Target, a peptidase A2 domain-containing protein from the Patescibacteria group: MPVTFPFKKEKSAIFGVIQRPIAEVLFQHTEKDLWQPITMLVDTGADYTLLPKFLASVLGVKLVKEVRVIVTKGVGGQSRVFLLKKAVRVKIGDFTRQIPVGFLDNNFIPPLLGRQAFLETFKVTFDRFTVTFE

Starting design, a 92-residue minibinder: SASDAVDRLAAALARAERRGSAGDRDAEYLSILREILRLAKPDDKRAVAYRVATLARRHPGAPIMRRLAERSKGQPGDFTFEELREFVREHQ

The two are predicted to dock like this:
């Protein structure tokens, strides 16, 4: 079944009110029998799903032995990414996927829903401030 | 731990919904929230606040959770531990 999310209105210092494509994605906790909902920005520019670092503990992820550390360059300089060695099981609506997940060493980004093993496996439709996955 | 107390809050909310008594348990939820505030260590505070804000948004049948969700208007990641502390203080 297709699943649809309305965009989220947010204040912007530059543009007043903006509307951002978001999706609620359930992440399987590593230790508990728990599906953690995380509201994410749908980001076609992101190669892979990227979470702020503080969400690692929310998902039961240890950022020592379960990760590879990589360094990325962006417009603001270099940042560390703790890339999980194992794919994470996620749900969106009735769909289940196993996706690569990185944790950015910066807690001030929104959770970003990226292409690898996720967006690229759906028909993703942006239509009049809604986003649909099918 | 504070994480265990958040788990207890989640369980209490789910149990009340199964029994159809979600509106009657605010005192229990507030007691657990006070325990969360007492147990949280500095490194846990943001994650704890995030989980509590998430629970509040998912359980609007409990009046105290609905009020907490209103206080935490943005994304759960924008809700701070200090805002949680202030909320609990305002509700005794």
């Amino acid at each position: 079944m297709p699943v649809t999310f309305p965009f989220k209105k947010e204040k912007s210092a530059i543009f007043g009110v903006i509307q951002r494509p978001i999706a609620e994605v359930l992440f399987q906790h590593t230790e508990k029998d728990l599906w953690q909902p995380i509201t994410m920005l749908v980001d076609t520019g992101a190669d892979y799903t990227l979470l702020p670092k503080f969400l690692a503990s929310v998902l039961g992820v240890k950022l020592v032995k379960e990760v590879r550390v990589i360094v990325t360059k962006g417009v603001g300089g270099q940042s560390r990414v703790f890339l999980l060695k194992k794919a994470v099981r996620v749900k969106i609506g009735d769909f289940t996927r196993q996706i690569p997940v990185g944790f950015l060493d910066n807690n001030f980004i929104p959770p970003l829903l990226g292409r690898q093993a996720f967006l690229e496996t759906f028909k993703v439709t942006f239509d009049r401030f809604t986003v649909t996955f099918e | 731990s504070a994480s265990d107390a958040v788990d207890r809050l989640a369980a209490a909310l789910a149990r009340a919904e199964r029994r159809g008594s979600a509106g009657d348990r605010d005192a229990e939820y507030l007691s657990i929230l006070r325990e969360i505030l007492r147990l949280a260590k500095p490194d846990d505070k943001r994650a704890v606040a995030y989980r509590v804000a998430t629970l509040a948004r998912r359980h609007p049948g409990a009046p105290i959770m609905r009020r907490l969700a209103e206080r935490s208007k943005g994304q759960p990641g924008d809700f701070t531990f200090e805002e949680l502390r202030e909320f609990v203080r305002e509700h005794q």

The target's site combines a helical patch (F54, L55, S57, V58), strand residues (K8, E24, Q36 to T39) and loop residues (K32, L34, N107, F108). The binder meets it mainly through helix 3, while helix 1 reaches target K32 and a loop rests against target K8 and T39. All structures and outcomes here are computed predictions, not measurements.

## R46P + T54Q

What do R46P + T54Q, both in helix 3, do?

The variant ranks lower than the start. Proline still touches target F54 but loses arginine's hydrogen bond to the target's N107 backbone. Q54 trades packing against target P37 for a hydrogen bond to its backbone. Either substitution could be responsible.

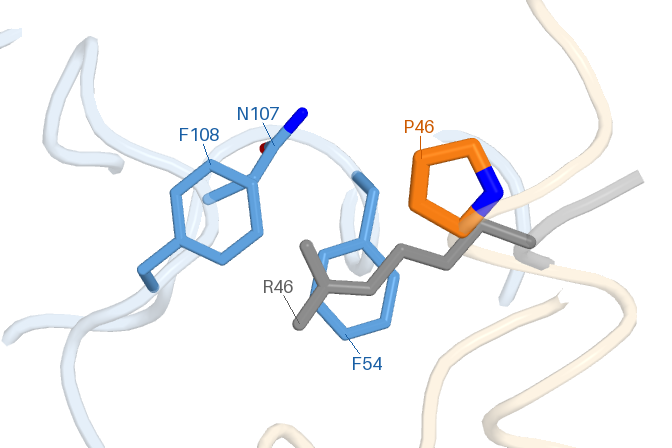
R46P beside target F54, N107 and F108, with the old side chain gray, the new one orange and target residues blue. Throughout, dashed lines are the polar contacts of just the one model drawn; a bond that most other predictions lack is treated as absent in the text.

## R46E + T54M

How do the same positions take R46E + T54M?

Predicted affinity falls sharply. The model cannot place the binder reliably, so the effect of reversing the charge at 46 and that of enlarging residue 54 remain unresolved.

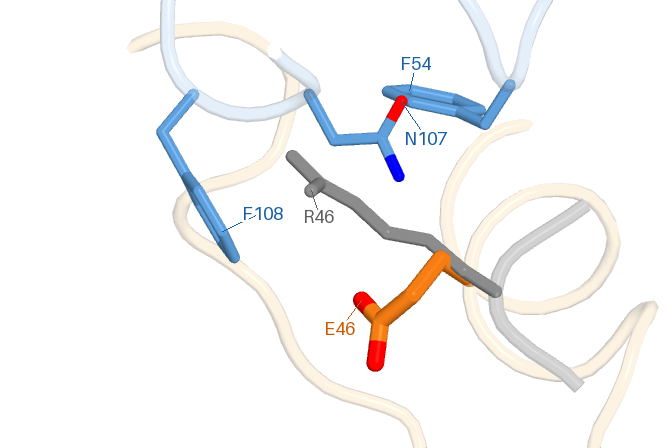
R46E near target F54, N107 and F108.

## A47L + T54S

What follows from A47L + T54S in helix 3?

This variant ranks far lower, with no dependable bound arrangement. A47 only grazes target F54, S57 and V58, so leucine may lack room, though serine also removes a methyl group beside target P37.

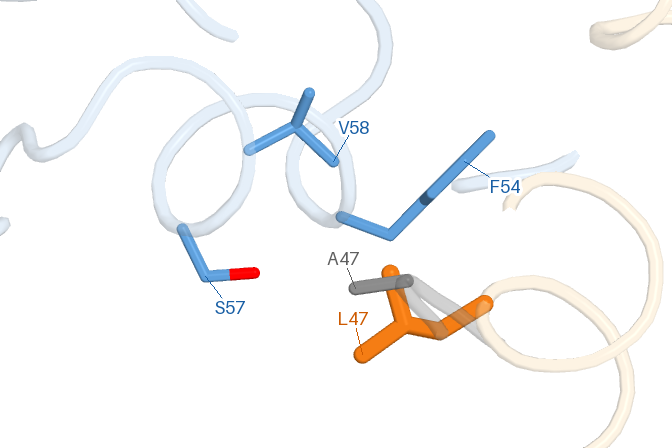
A47L with target F54, S57 and V58.

## Y50M

How does Y50M, in helix 3, fare?

By the model, it is less likely to bind. Tyrosine lies against target F54 and L55; methionine keeps L55 but exchanges F54 for I38. The broad ring probably covers this hydrophobic patch better, and a new hydrogen bond from binder Q75 to target K8 does not compensate.

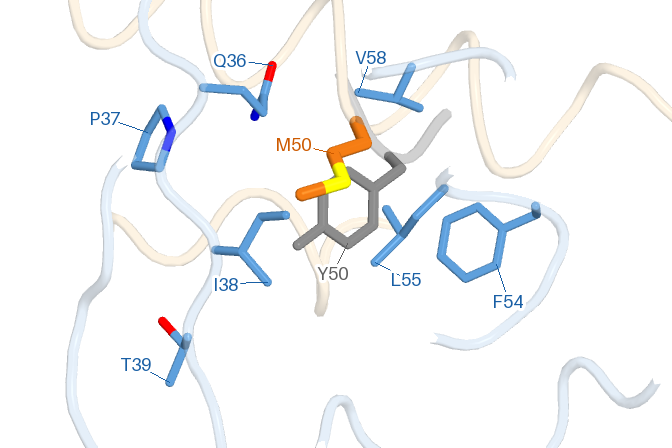
Y50M among target I38, F54 and L55.

## A47Y

What does A47Y do alone?

Predicted affinity drops steeply, and no convincing complex forms. Alanine's light contact with the target helix may reflect a gap too narrow for a ring.

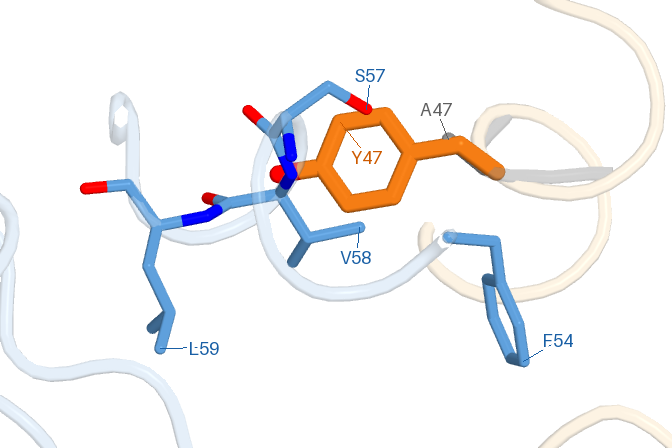
A47Y laid onto the earlier design's pose, beside target F54, S57 and V58.

## R46A

What happens when R46A shortens the side chain?

It ranks lower. Alanine retains contact with target F54 but loses the hydrogen bond to target N107. Binder Q75 and P76 gain contacts with target E10 and T39 respectively, apparently too little to replace a longer side chain.

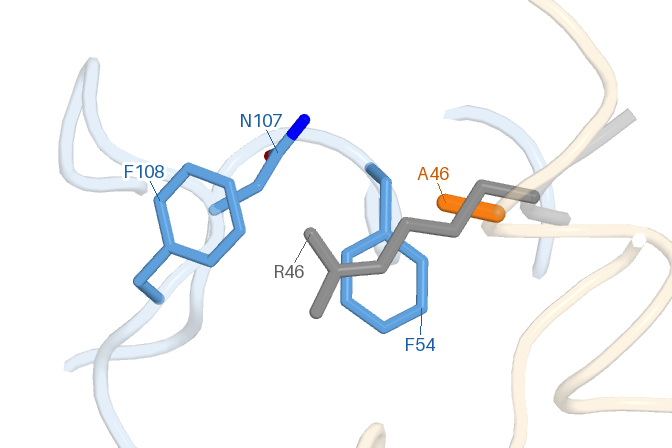
R46A facing target F54, N107 and F108.

## D7W + Y50M

What if D7W, in helix 1, accompanies Y50M?

The pair ranks far below the start, and its placement is uncertain. Tryptophan cannot make D7's salt bridge to target K32, which plausibly adds to the cost of Y50M alone.

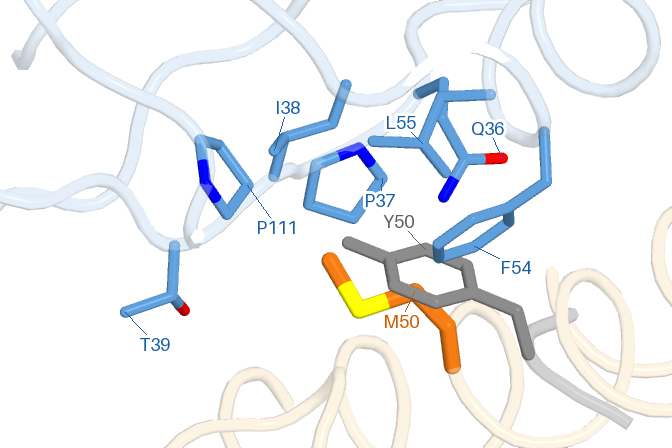
Y50M in this pair, near target I38, F54 and L55.

## S3D + A14R

How does helix 1 respond to S3D + A14R?

Predicted affinity rises, and both substitutions enter the best design so far. Serine's hydrogen bond to target K32 becomes a salt bridge, while residue 14 has no lasting target contact before or after. Charge pairing is the likelier explanation, but neither substitution is tested alone.

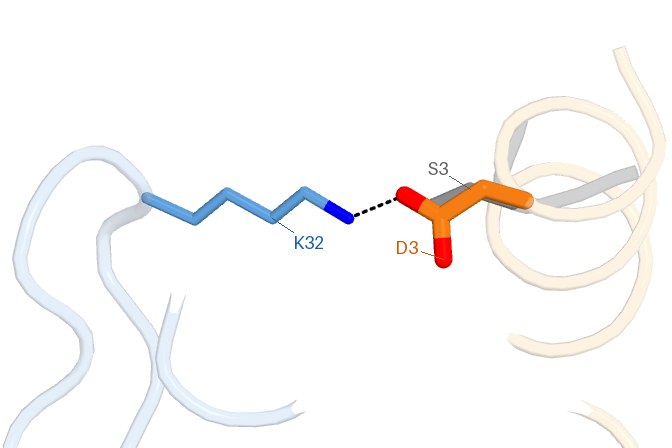
S3D beside target K32.

## R58Q

What comes of R58Q in helix 3?

The variant ranks higher and becomes the best design so far. Arginine forms a salt bridge with target E24 and rests on target P37, whereas glutamine merely brushes P37. These contacts do not explain the gain.

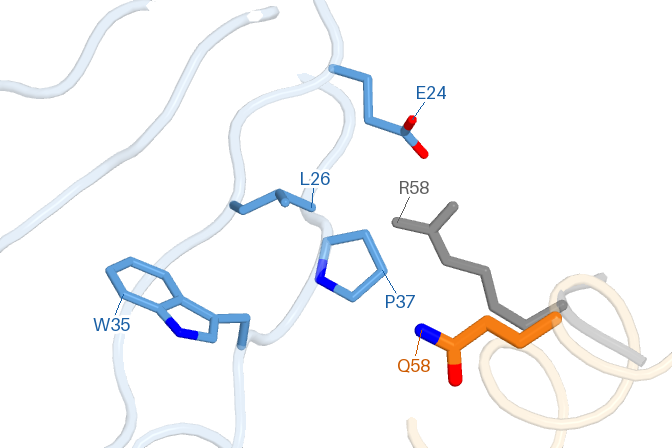
R58Q near target E24 and P37.

## R57L + Q75T

Where does R57L + Q75T, spanning helix 3 and the loop, land?

Its rank is essentially unchanged, and neither substitution is kept. Residue 57 makes no consistent target contact either way, and threonine loosens glutamine's contact with target K8, suggesting that this packing contributes little.

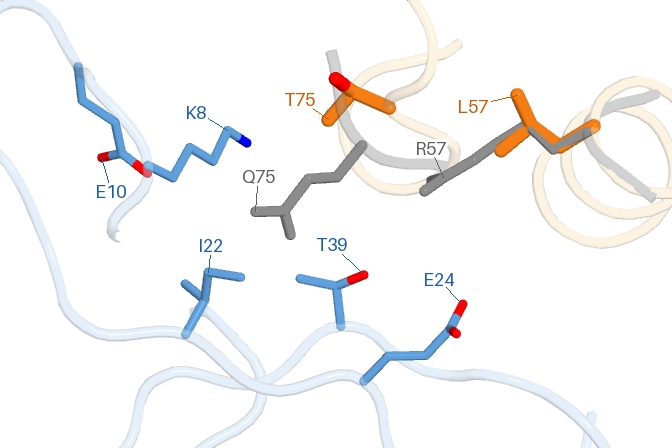
Q75T and R57L with target K8, E24 and T39.

## R46L + Y50L

What do two leucines, R46L + Y50L, bring?

Predicted affinity falls. L46 still touches target F54 and N107, without the hydrogen bond. L50 holds target V58 but gives up F54 and L55. Binder D3 also loses its salt bridge to target K32, and new contacts from binder R57, Q75 and P76 with the target strands seem insufficient to offset these losses.

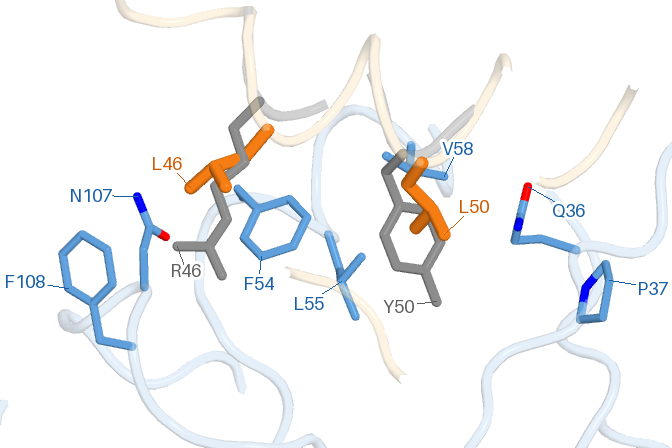
Y50L and R46L against target F54, L55, V58 and N107.

## D7T

How does D7T compare with the best design so far?

It ranks lower. Aspartate packs against target K32 and pairs with its charge, while neutral threonine scarcely reaches it. The missing salt bridge is the likely cause.

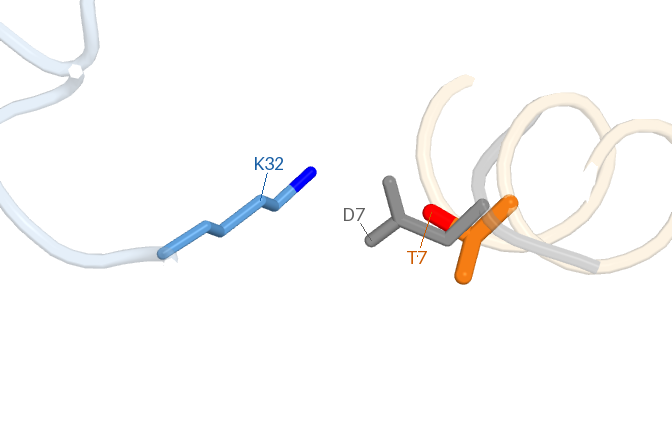
D7T next to target K32.

## D3Y + A47S

What is the effect of D3Y + A47S?

The model finds binding much less likely. Both new side chains donate or accept a hydrogen bond with target S57, but D3's salt bridge to target K32 disappears. The cost could lie there, in a polar group at 47 beside hydrophobic residues, or in both.

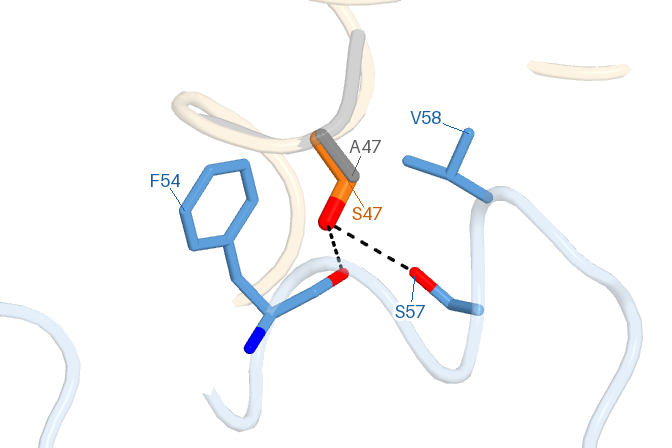
A47S beside target F54, S57 and V58.

## R46W

How does an aromatic ring fare in R46W?

The variant ranks far lower, without a trustworthy pose. Tryptophan may be too bulky and rigid for the space arginine occupies beside target F54 and N107.

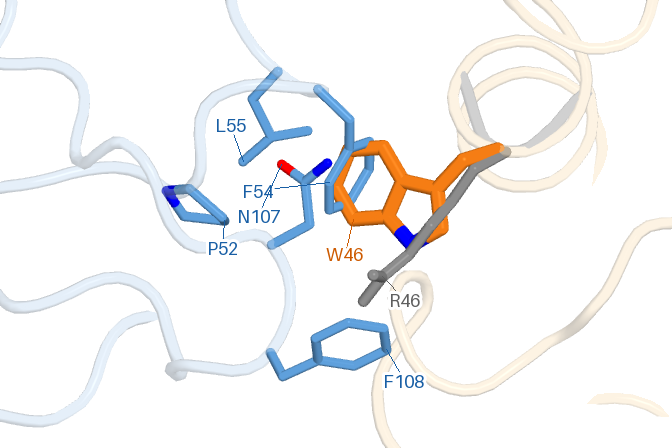
R46W laid onto the earlier design's pose, near target F54, N107 and F108.

## R46L

What does R46L do by itself?

Predicted affinity holds about level, and R46 stays. Leucine packs against target F54 and N107, so the hydrogen bond appears dispensable here. Binder Y50 loses target V58, but new bonds from binder Q75 to target T39 and binder D78 to target K8 may compensate. This points to Y50L as the liability in the earlier pair.

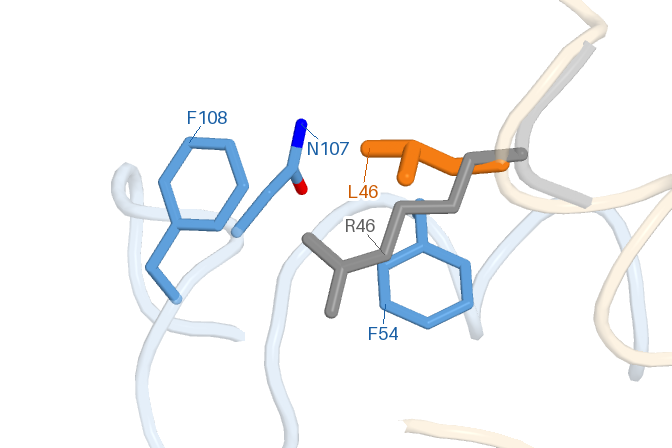
R46L alongside target F54, N107 and F108.

## D7M

What happens with a hydrophobic residue, D7M?

Predicted affinity falls a long way. Methionine still lies against target K32 but cannot pair with its charge. Binder D4 forms a salt bridge to K32 instead, without rescuing the variant, so the acid's position seems to matter.

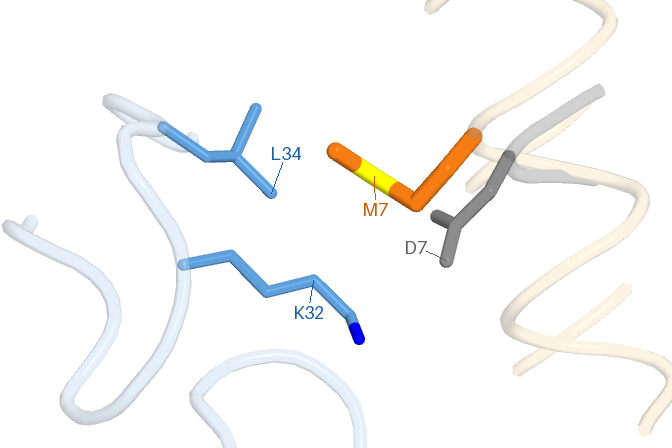
D7M near target K32 and L34.

## R51G

What does removing a helix 3 side chain with R51G do?

It ranks far lower. R51 sits close to the like charge of target K32, but also leans on target V58. Glycine removes both interactions, and the lost packing, perhaps with a less stable helix, appears to outweigh any relief from repulsion.

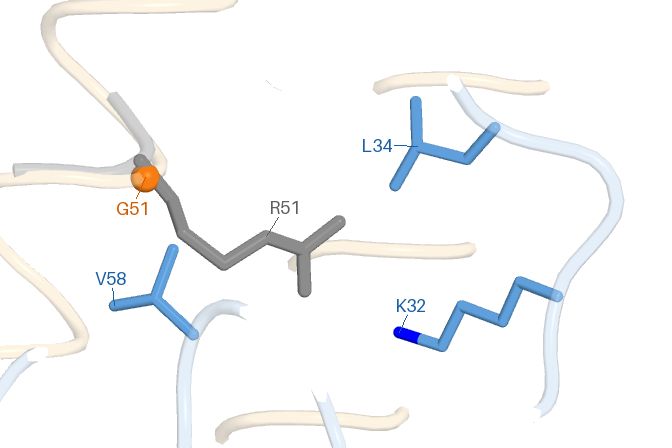
R51G with target K32, L34 and V58.

## Y50V

How does Y50V turn out?

It is much less likely to bind, by the model, which settles on no clear placement. Valine is probably too short to span target F54, L55 and V58 as tyrosine does, and it is a weak helix former.

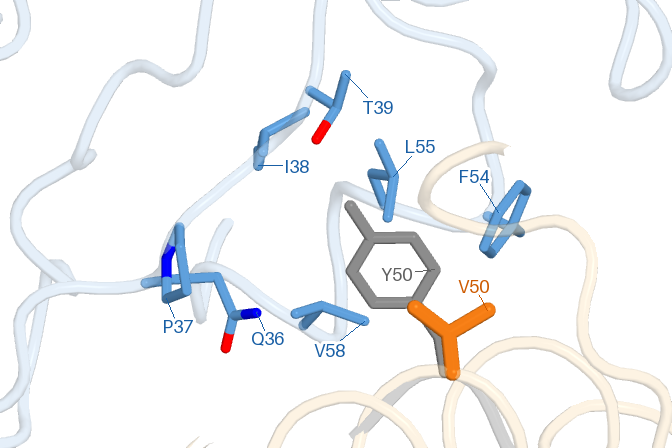
Y50V laid onto the earlier design's pose, among target F54, L55 and V58.

## Q75D

What does Q75D do in the loop?

The variant ranks higher and is kept. Glutamine only rests against target K8; aspartate adds a salt bridge to it and touches target T39. Binder D78 also pairs with K8, and binder R57 with target E24. Since neutral threonine at 75, tried with R57L, changes little, charge is the likely benefit.

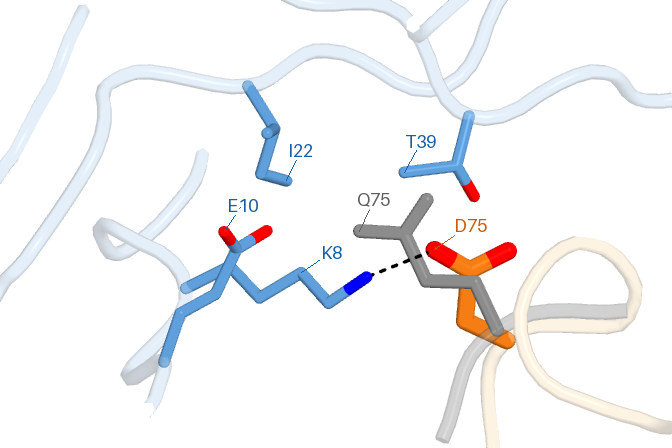
Q75D beside target K8 and T39.

## The design and its target

The best design overall carries S3D + A14R + R58Q + Q75D: SADDAVDRLAAALRRAERRGSAGDRDAEYLSILREILRLAKPDDKRAVAYRVATLARQHPGAPIMRRLAERSKGDPGDFTFEELREFVREHQ

It ranks far above the start, and its interface is predicted with confidence.

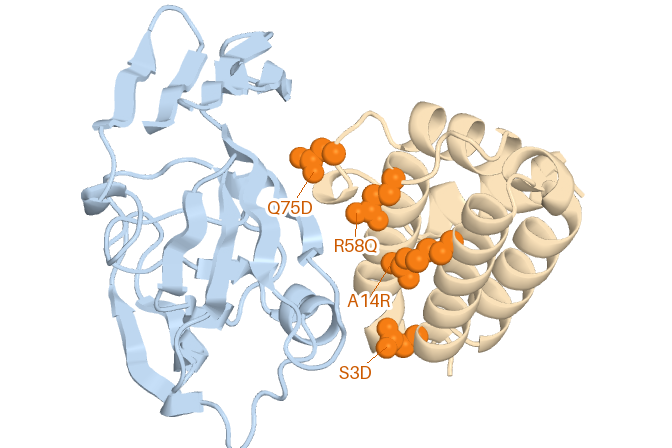
The whole final complex, with the target pale blue, the binder pale orange and side chains that differ from the start as orange spheres.

The predictions favor a helix that covers the target's hydrophobic patch, with binder Y50 across target F54, L55 and V58, and binder R51 against V58. Binder position 46 suits arginine or leucine, both of which reach target F54 and N107, while 47 does best as alanine. Binder T54 meets target Q36 and P37, though it is never varied alone.

Around this core, the predictions favor acids facing the target's lysines: binder D7 at K32, and binder D75 and D78 at K8. Binder D3 may help, although its salt bridge is not among the final contacts. Binder R57 pairs with target E24, and glutamine is preferred to arginine at 58. The changes to avoid in the binder are bulk at 47, alanine or tryptophan at 46, aliphatic replacements for Y50, glycine at 51 and loss of the acid at 7.